# Fitting a minibinder to DnaJ, swap by swap

DnaJ is a chaperone protein that partners with Hsp70 to help other proteins fold. The target here came from an asterid DnaJ and may represent a single domain. Its site was mostly helical, with aromatic side chains flanked by basic and acidic patches.

Target sequence: MGVDYYKILQVDRSAKDDDLKKAYRKLAMKWHPDKNPNNKKEAEAKFKQISEAYDVLSDPQRGRFMISSARKV

Starting minibinder, 72 residues: SDDSDDAKRARIRALLEDFRREAEKLDPNSPLVDTFADVFQEMGVRSLESFARFKRIYLSVLRERARRRADQ

Co-folded model of the target and the binder:
């Protein structure tokens, strides 16, 4: 129903701050625009998507809201 | 460490300090800044263009968060 940020970062819902950071680093390296020269705009869009997911999940206030929303919707 | 590595670290530090000033206006103490620095250091950022792309994306994420909080 809403955006599944855990799926975007490819982590379990029980992921802790260290797990989130490691997953973000791995995906950020994969979608680095310099490693995707034929699809720089798509790589940037993916990088924004994973950065938003990490931003949401690593923010205790934002993460609590997203968890509550996912259960309620 | 050789001269090239020290020059890269100094440049990244200056860029991140400037970036942090902008980010602090939107969301003080954002955990993305530390993670952003880790990614740049690990990737061995070779160009200001690559840094600018990541910086723009990160600020876009923080700006969207700040806008939503202001609307709430």

The binder's helix 2 lay across target Tyr24, Arg25, Ala28 and Tyr54, while its helix 3 ran from target Pro33 and Phe47 to an acidic patch around Glu52 and Asp55. All structures and effects on binding here were computed predictions, not measurements. Each round applied one or more swaps to the incumbent, the best design so far.

## Helix 3, from target Phe47 to the acidic patch

Round 1 tried S30T+S47N+F54M, and predicted affinity stayed about level with the start. Binder Met54 rested against target His32, Pro33 and Phe47 just as phenylalanine had, suggesting that an aromatic ring was optional there. The other swaps fell in binder loops that hardly reached the target. The starting design remained the incumbent.

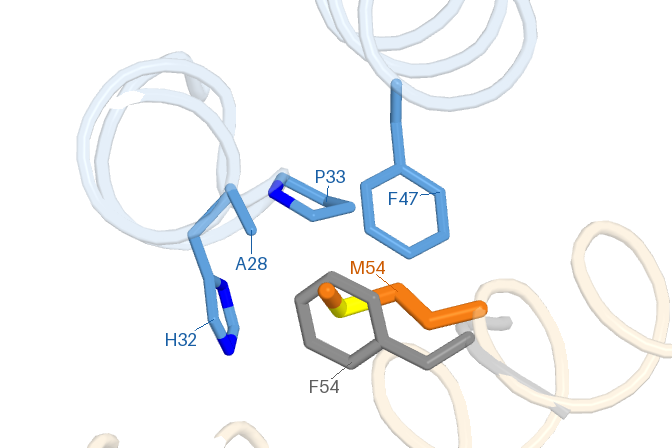
F54M, with the old side chain gray, the new one orange, and target Ala28, His32, Pro33 and Phe47 blue. Dashes in these pictures mark polar contacts in a single prediction; only those that persist from model to model count as bonds in the text.

With P31S+R53K+R65M in round 2, computed affinity slipped. Binder Pro31 had leaned on target Ser58, Arg53 had paired with target Glu44, and Arg65 had formed salt bridges to target Asp55 and Asp59. Methionine cannot replace those charge pairs, but the variant could not be placed reliably, and no single swap could be blamed.

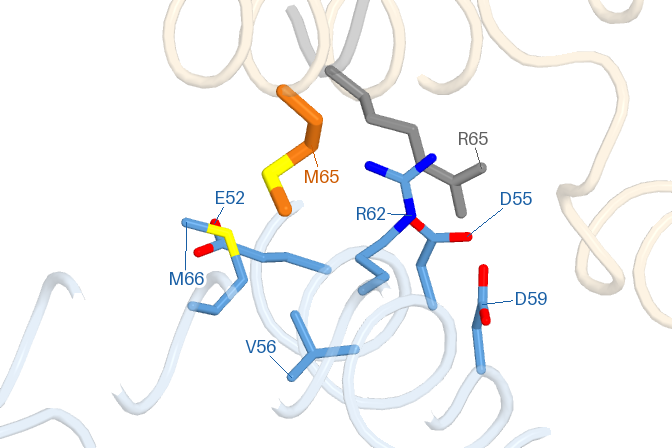
R65M near target Glu52, Asp55, Asp59 and Arg62.

Against the incumbent, round 3's P31A+F54L+R65I was predicted to leave binding about the same. Binder Ala31 only grazed the target, while Leu54 kept the phenylalanine's partners. Ile65 gave up the arginine's salt bridges yet still lay against target Asp55, so those bridges seemed dispensable in this combination. The swaps were not kept.

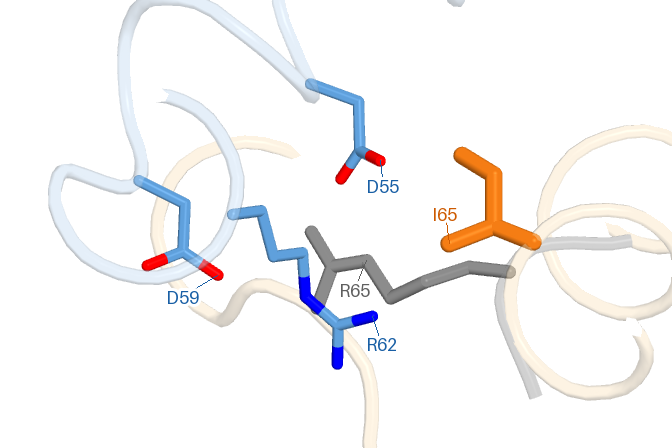
R65I beside target Asp55, Asp59 and Arg62.

As for E42D+F54L+I57M in round 4, the binder ended up with better predicted binding. Its shorter Asp42 kept the salt bridge to target Arg25, and Leu54 held target His32 and Phe47 but let go of Pro33. Binder Met57 picked up that proline and stayed on Phe47, leaving target Glu44 and Lys48. Nearby, binder Arg53 switched its salt bridge from target Glu44 to Asp34.

Flexible methionine may have suited the nonpolar surface of the proline and phenylalanine rings, though the credit belonged to the set. All three swaps were carried forward.

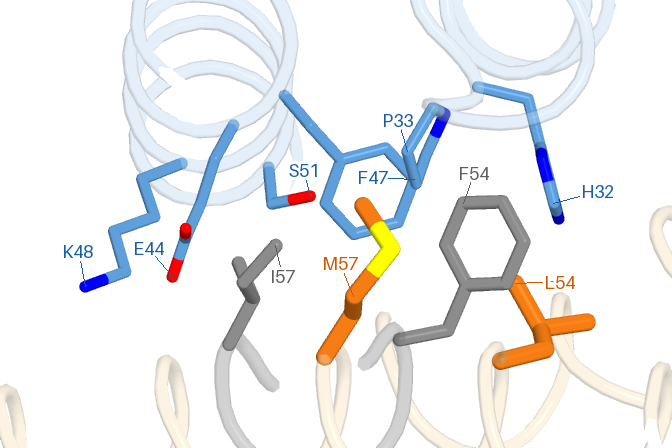
I57M and F54L among target His32, Pro33, Glu44 and Phe47.

Round 5 brought M57L+R65Y+R68K, and predicted affinity fell below the new incumbent's. Binder Arg65 and Arg68 had paired with target Asp55 and Glu52. Now the binder sat differently, with Tyr65 and Lys68 both by target Met29, and Leu57 moved from target Pro33 and Phe47 to the area around Tyr24. The arginines may have helped orient helix 3 in this design.

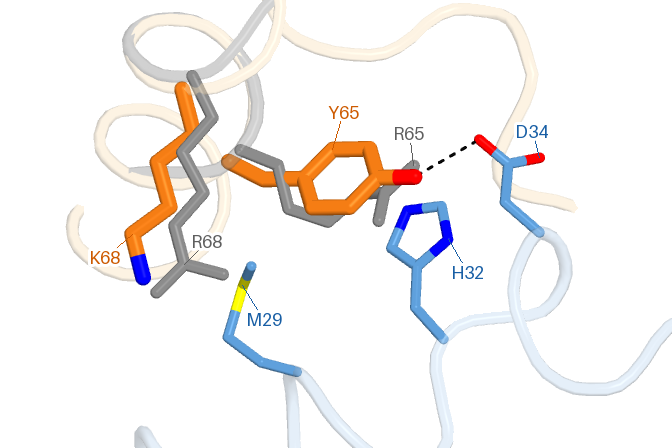
R65Y and R68K near target Met29, His32 and Asp34, with the old binder laid onto the new pose.

When round 6 made D27E+Y58M+R68Q, modelled affinity dropped. Binder Tyr58 had touched target Phe47 and hydrogen-bonded to Tyr24, whereas methionine, lacking the ring and hydroxyl, kept only Phe47. Binder Gln68 lost the salt bridge to target Glu52, and the pose shifted. Binder residue 27 no longer put a negative charge near target Asp55, but any relief was apparently outweighed.

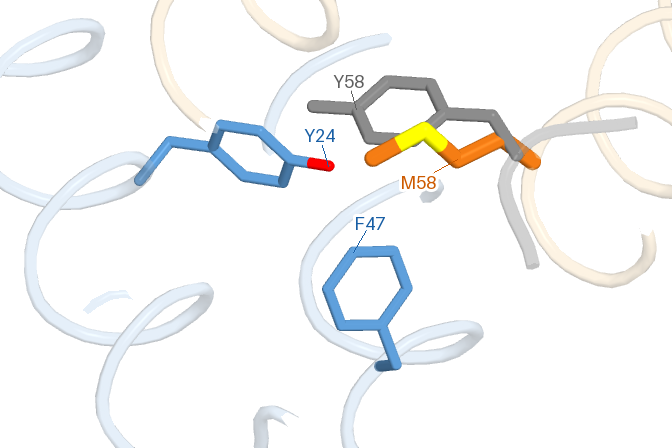
Y58M beside target Tyr24 and Phe47.

Compared with the incumbent, D38P+M57W+R65Q in round 7 was predicted to make a poorer binder. The larger Trp57 added target Ala43 and Glu44 to its neighbors, but binder Pro38 and Gln65 forfeited salt bridges to target Lys21 and Asp55, respectively. Proline also lacks the backbone hydrogen that a helix uses for bonding, so it may have disturbed helix 2.

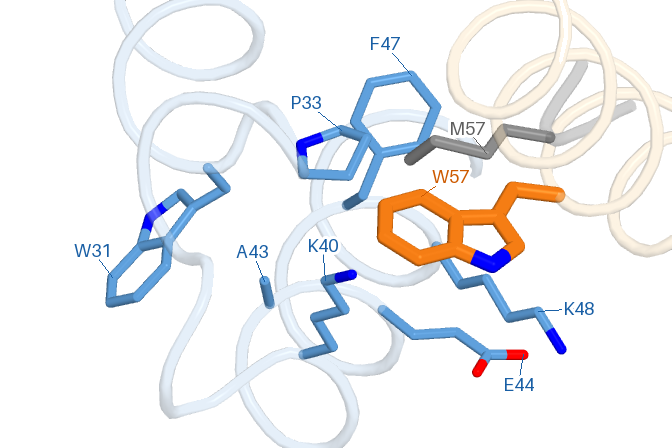
M57W among target Pro33, Ala43, Glu44 and Phe47.

## Helix 2 and the rim around target Asp55

As for round 8's L32Y+V39Y+D42L, predicted binding came out far worse, and no dependable pose emerged. Binder Leu32 had nestled among target Tyr24, Ser51 and Asp55, and Val39 against target Ala28. Tyrosines may have been too bulky for those spaces, while Leu42 could not keep the salt bridge to target Arg25.

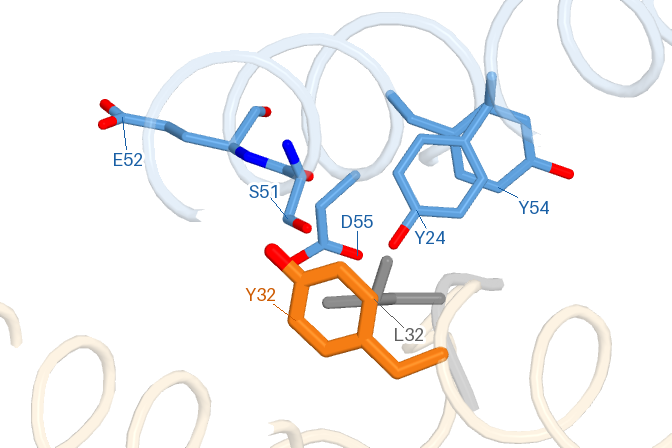
L32Y near target Tyr24, Ser51, Tyr54 and Asp55, with the variant laid onto the earlier pose.

Round 9 tested R65I alone, and computed affinity diminished. Binder Arg65 had paired with target Asp55, but the isoleucine turned up against target Met29 and His32 in a different pose. The same swap had been tolerated within round 3's set, so the value of that charge probably depended on the surrounding sequence.

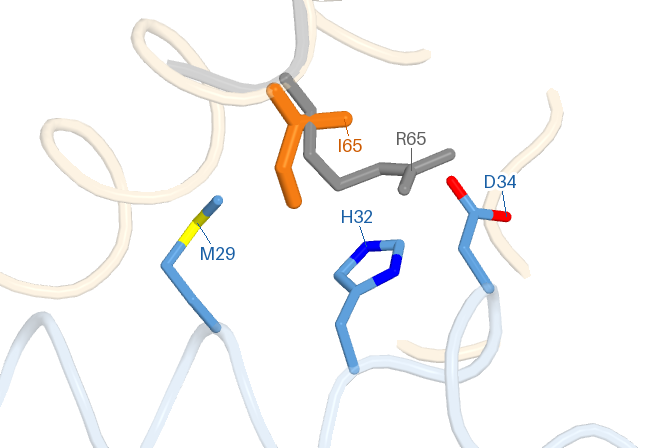
R65I near target Met29, His32 and Asp34, with the old binder laid onto the new pose.

With P31K in round 10, predicted affinity climbed. At the start of binder helix 2, proline had touched target Asp55 and Ser58, and lysine kept only Ser58. Farther along, binder Met43 regained a contact with target Met29 that had vanished in round 4. A positive charge might suit this acidic rim, but the lysine formed no salt bridge, so the contacts did not fully explain the gain. P31K joined the incumbent.

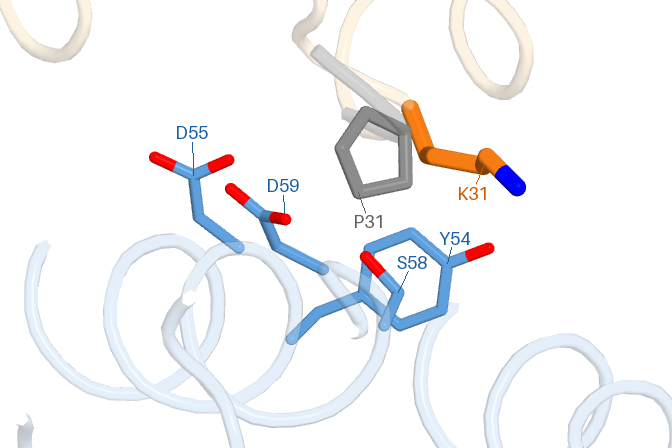
P31K beside target Tyr54, Asp55, Ser58 and Asp59.

Set against that incumbent, M43L in round 11 was expected to leave binding essentially unchanged. Binder Met43 had reached target Met29, His32 and Lys35, while the shorter leucine met only His32. Binder Ser50 also lost its hydrogen bond to target Asp34. This edge seemed forgiving, and methionine stayed.

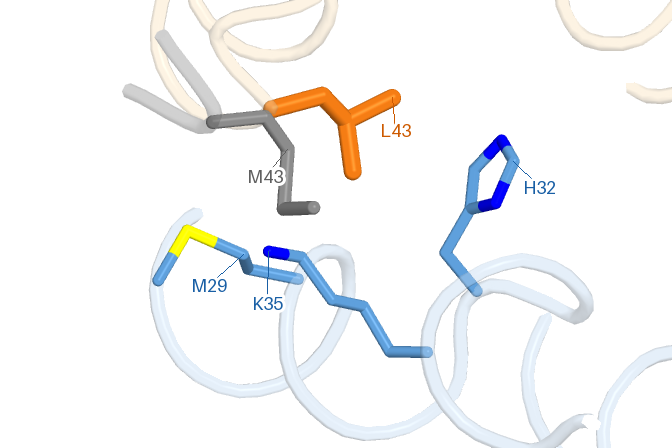
M43L beside target Met29, His32 and Lys35.

## The target's basic patch and aromatic center

After D38E+Y58M+V61A in round 12, the design ended up binding far worse in the prediction. Binder Glu38 paired with target Arg25 as well as Lys21, but Met58 only skimmed the target aromatics that tyrosine had held. Binder Ala61 lost valine's contacts with target Phe47, Lys48 and Ser51. The pose shifted and binder Met57 left target Pro33 and Phe47, suggesting that extra charge pairing could not make up for a loosened center.

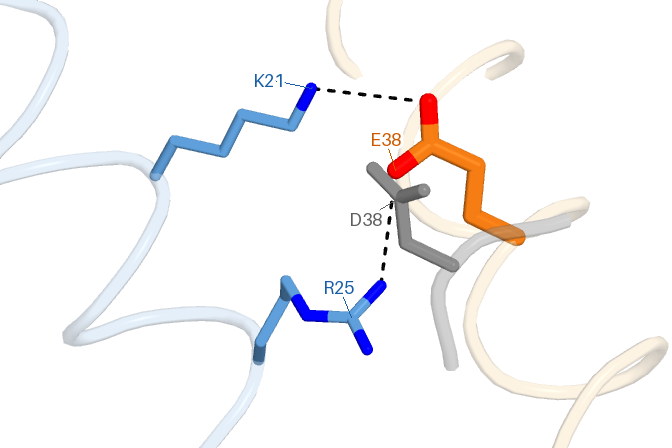
D38E beside target Lys21 and Arg25.

Round 13 made the single swap V39I, and predicted affinity fell sharply. Binder Val39 had sat against target Ala28, but isoleucine met Tyr24 and Arg25 instead, and binder Asp38 stopped leaning on that arginine. In this incumbent, the extra carbon perhaps could not be accommodated over Ala28.

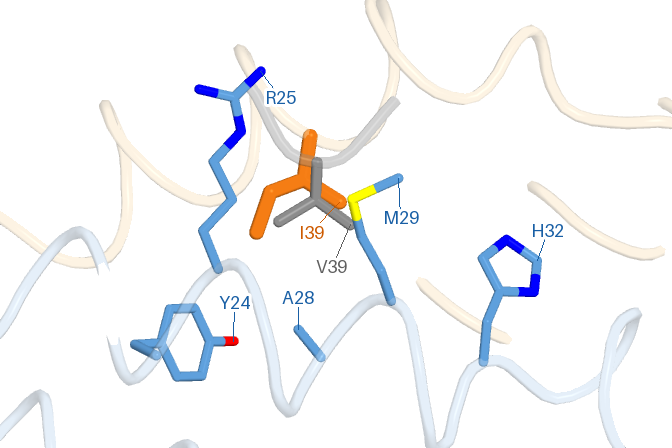
V39I among target Tyr24, Arg25, Ala28 and Met29.

Where round 14 introduced L54M+M57L+R69S, computed affinity plunged. Binder Met54 added target His32 and Pro33 to its Phe47 contact, Leu57 lost that proline, and Arg53 swung from target Asp34 back to Glu44. Binder Ser69 removed a positive charge near target Arg62. Partly undoing round 4's arrangement may have hurt, though these modest changes hardly explained so large a fall.

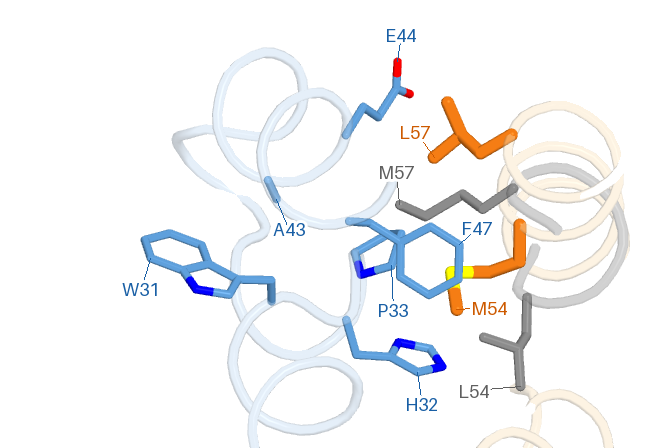
M57L and L54M among target His32, Pro33, Glu44 and Phe47.

Relative to the incumbent, round 15's F36D was predicted to give a far poorer binder. Binder Phe36, in helix 2, had no consistent target contact, yet the aspartate variant could not be positioned with confidence. The ring plausibly supported the binder's own core, where burying a charge would be costly.

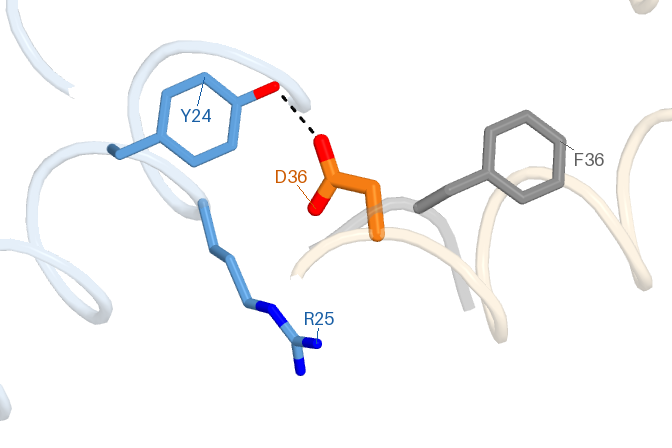
F36D with target Tyr24 and Arg25.

## The acidic patch and the middle of helix 2

As for D42Y+R65Q+Q72M in round 16, modelled binding ended up weaker. Binder Tyr42 stayed on target Met29 but lost the salt bridge to Arg25. Binder Gln65 merely brushed target Glu52 and Asp55, with which arginine had paired, and the binder's terminal residue 72 had no lasting contact in either form. Lost charge pairing was a likely cost.

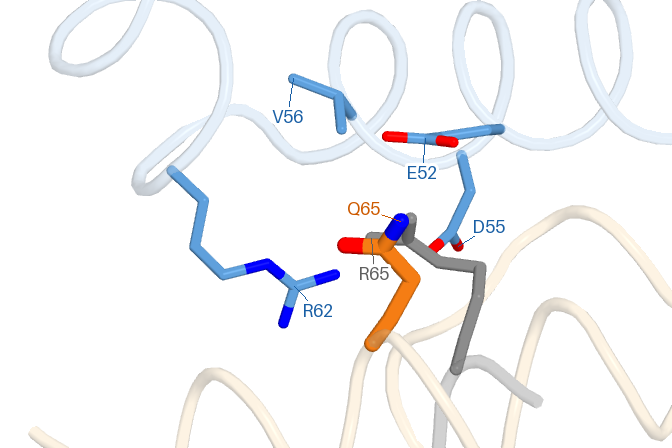
R65Q near target Glu52, Asp55, Val56 and Arg62.

Round 17 combined V39I+V61A+R65I, and predicted affinity improved over the incumbent. This time binder Ile39 stayed on target Ala28. The smaller Ala61 kept only target Lys48, and Ile65 lay against target Glu52 and Asp55 without arginine's salt bridges. Elsewhere, binder Asp38 gained a salt bridge to target Arg25, and binder Ser60 a hydrogen bond to target Glu44.

V39I and R65I had each lowered predicted affinity alone, and V61A had belonged to a losing set. Perhaps trimming position 61 let the helices settle so that both isoleucines fitted, though no variant isolated that effect. All three were carried forward.

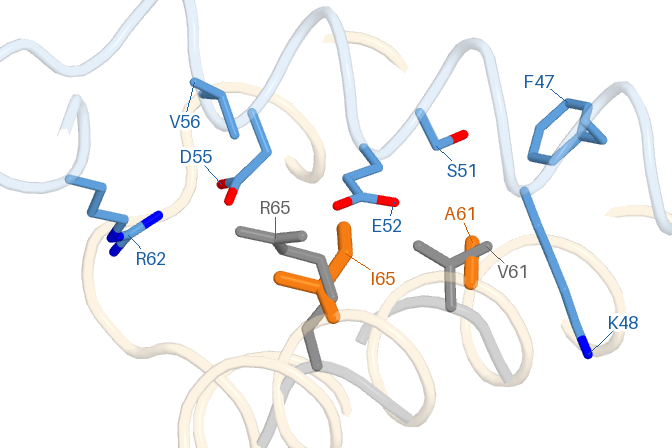
R65I and V61A among target Phe47, Lys48, Ser51, Glu52 and Asp55.

When round 18 applied F36D to this incumbent, expected affinity dropped steeply. Once more binder Phe36 had made no regular contact with the target, and once more its replacement left no trustworthy pose, consistent with a role in holding the binder's fold together. Phenylalanine stayed.

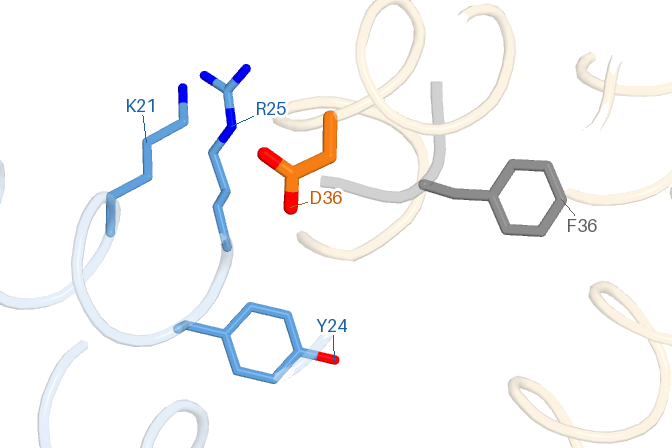
F36D near target Lys21, Tyr24 and Arg25, with the variant laid onto the earlier pose.

## The whole interface

The best design came from round 17 and carried P31K+V39I+E42D+F54L+I57M+V61A+R65I. It was predicted to bind far better than the start, with moderate confidence in its modelled interface.

Final sequence: SDDSDDAKRARIRALLEDFRREAEKLDPNSKLVDTFADIFQDMGVRSLESFARLKRMYLSALREIARRRADQ

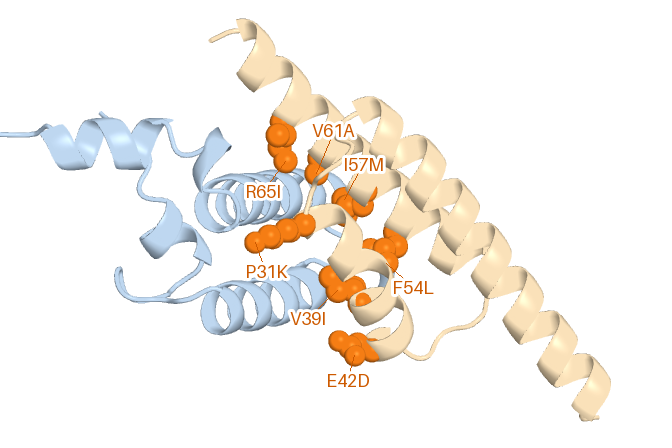
The final complex, with the target pale blue, the binder pale orange and side chains that differ from the start as orange spheres.

The predictions favored a binder that covered the target's center with mostly nonpolar side chains. Binder Leu32 and Thr35 lay over target Tyr24 and Tyr54, an aliphatic residue at 39 faced target Ala28, and binder Met57 and Tyr58 covered target Phe47. Every set that replaced Met57 or Tyr58 fared worse, although each included other swaps. Binder positions 43 and 54 tolerated more than one hydrophobic side chain.

Around that center, the predictions favored complementary charges: acids at binder 38 and 42 for target Lys21 and Arg25, and arginines at binder 53 and 68 for target Asp34 and Glu52. Lysine outperformed proline at binder 31. Binder position 65 could use arginine against the acidic patch, while isoleucine there was part of a gain only alongside Ile39 and Ala61, so those three are best treated as a unit.

The models argued against aspartate at binder 36, even though that position lacked steady target contact. More tentatively, since the swaps came in groups, they argued against proline in the middle of helix 2, bulky rings at binder 32 and 39, and removing the acids that faced the target's basic patch.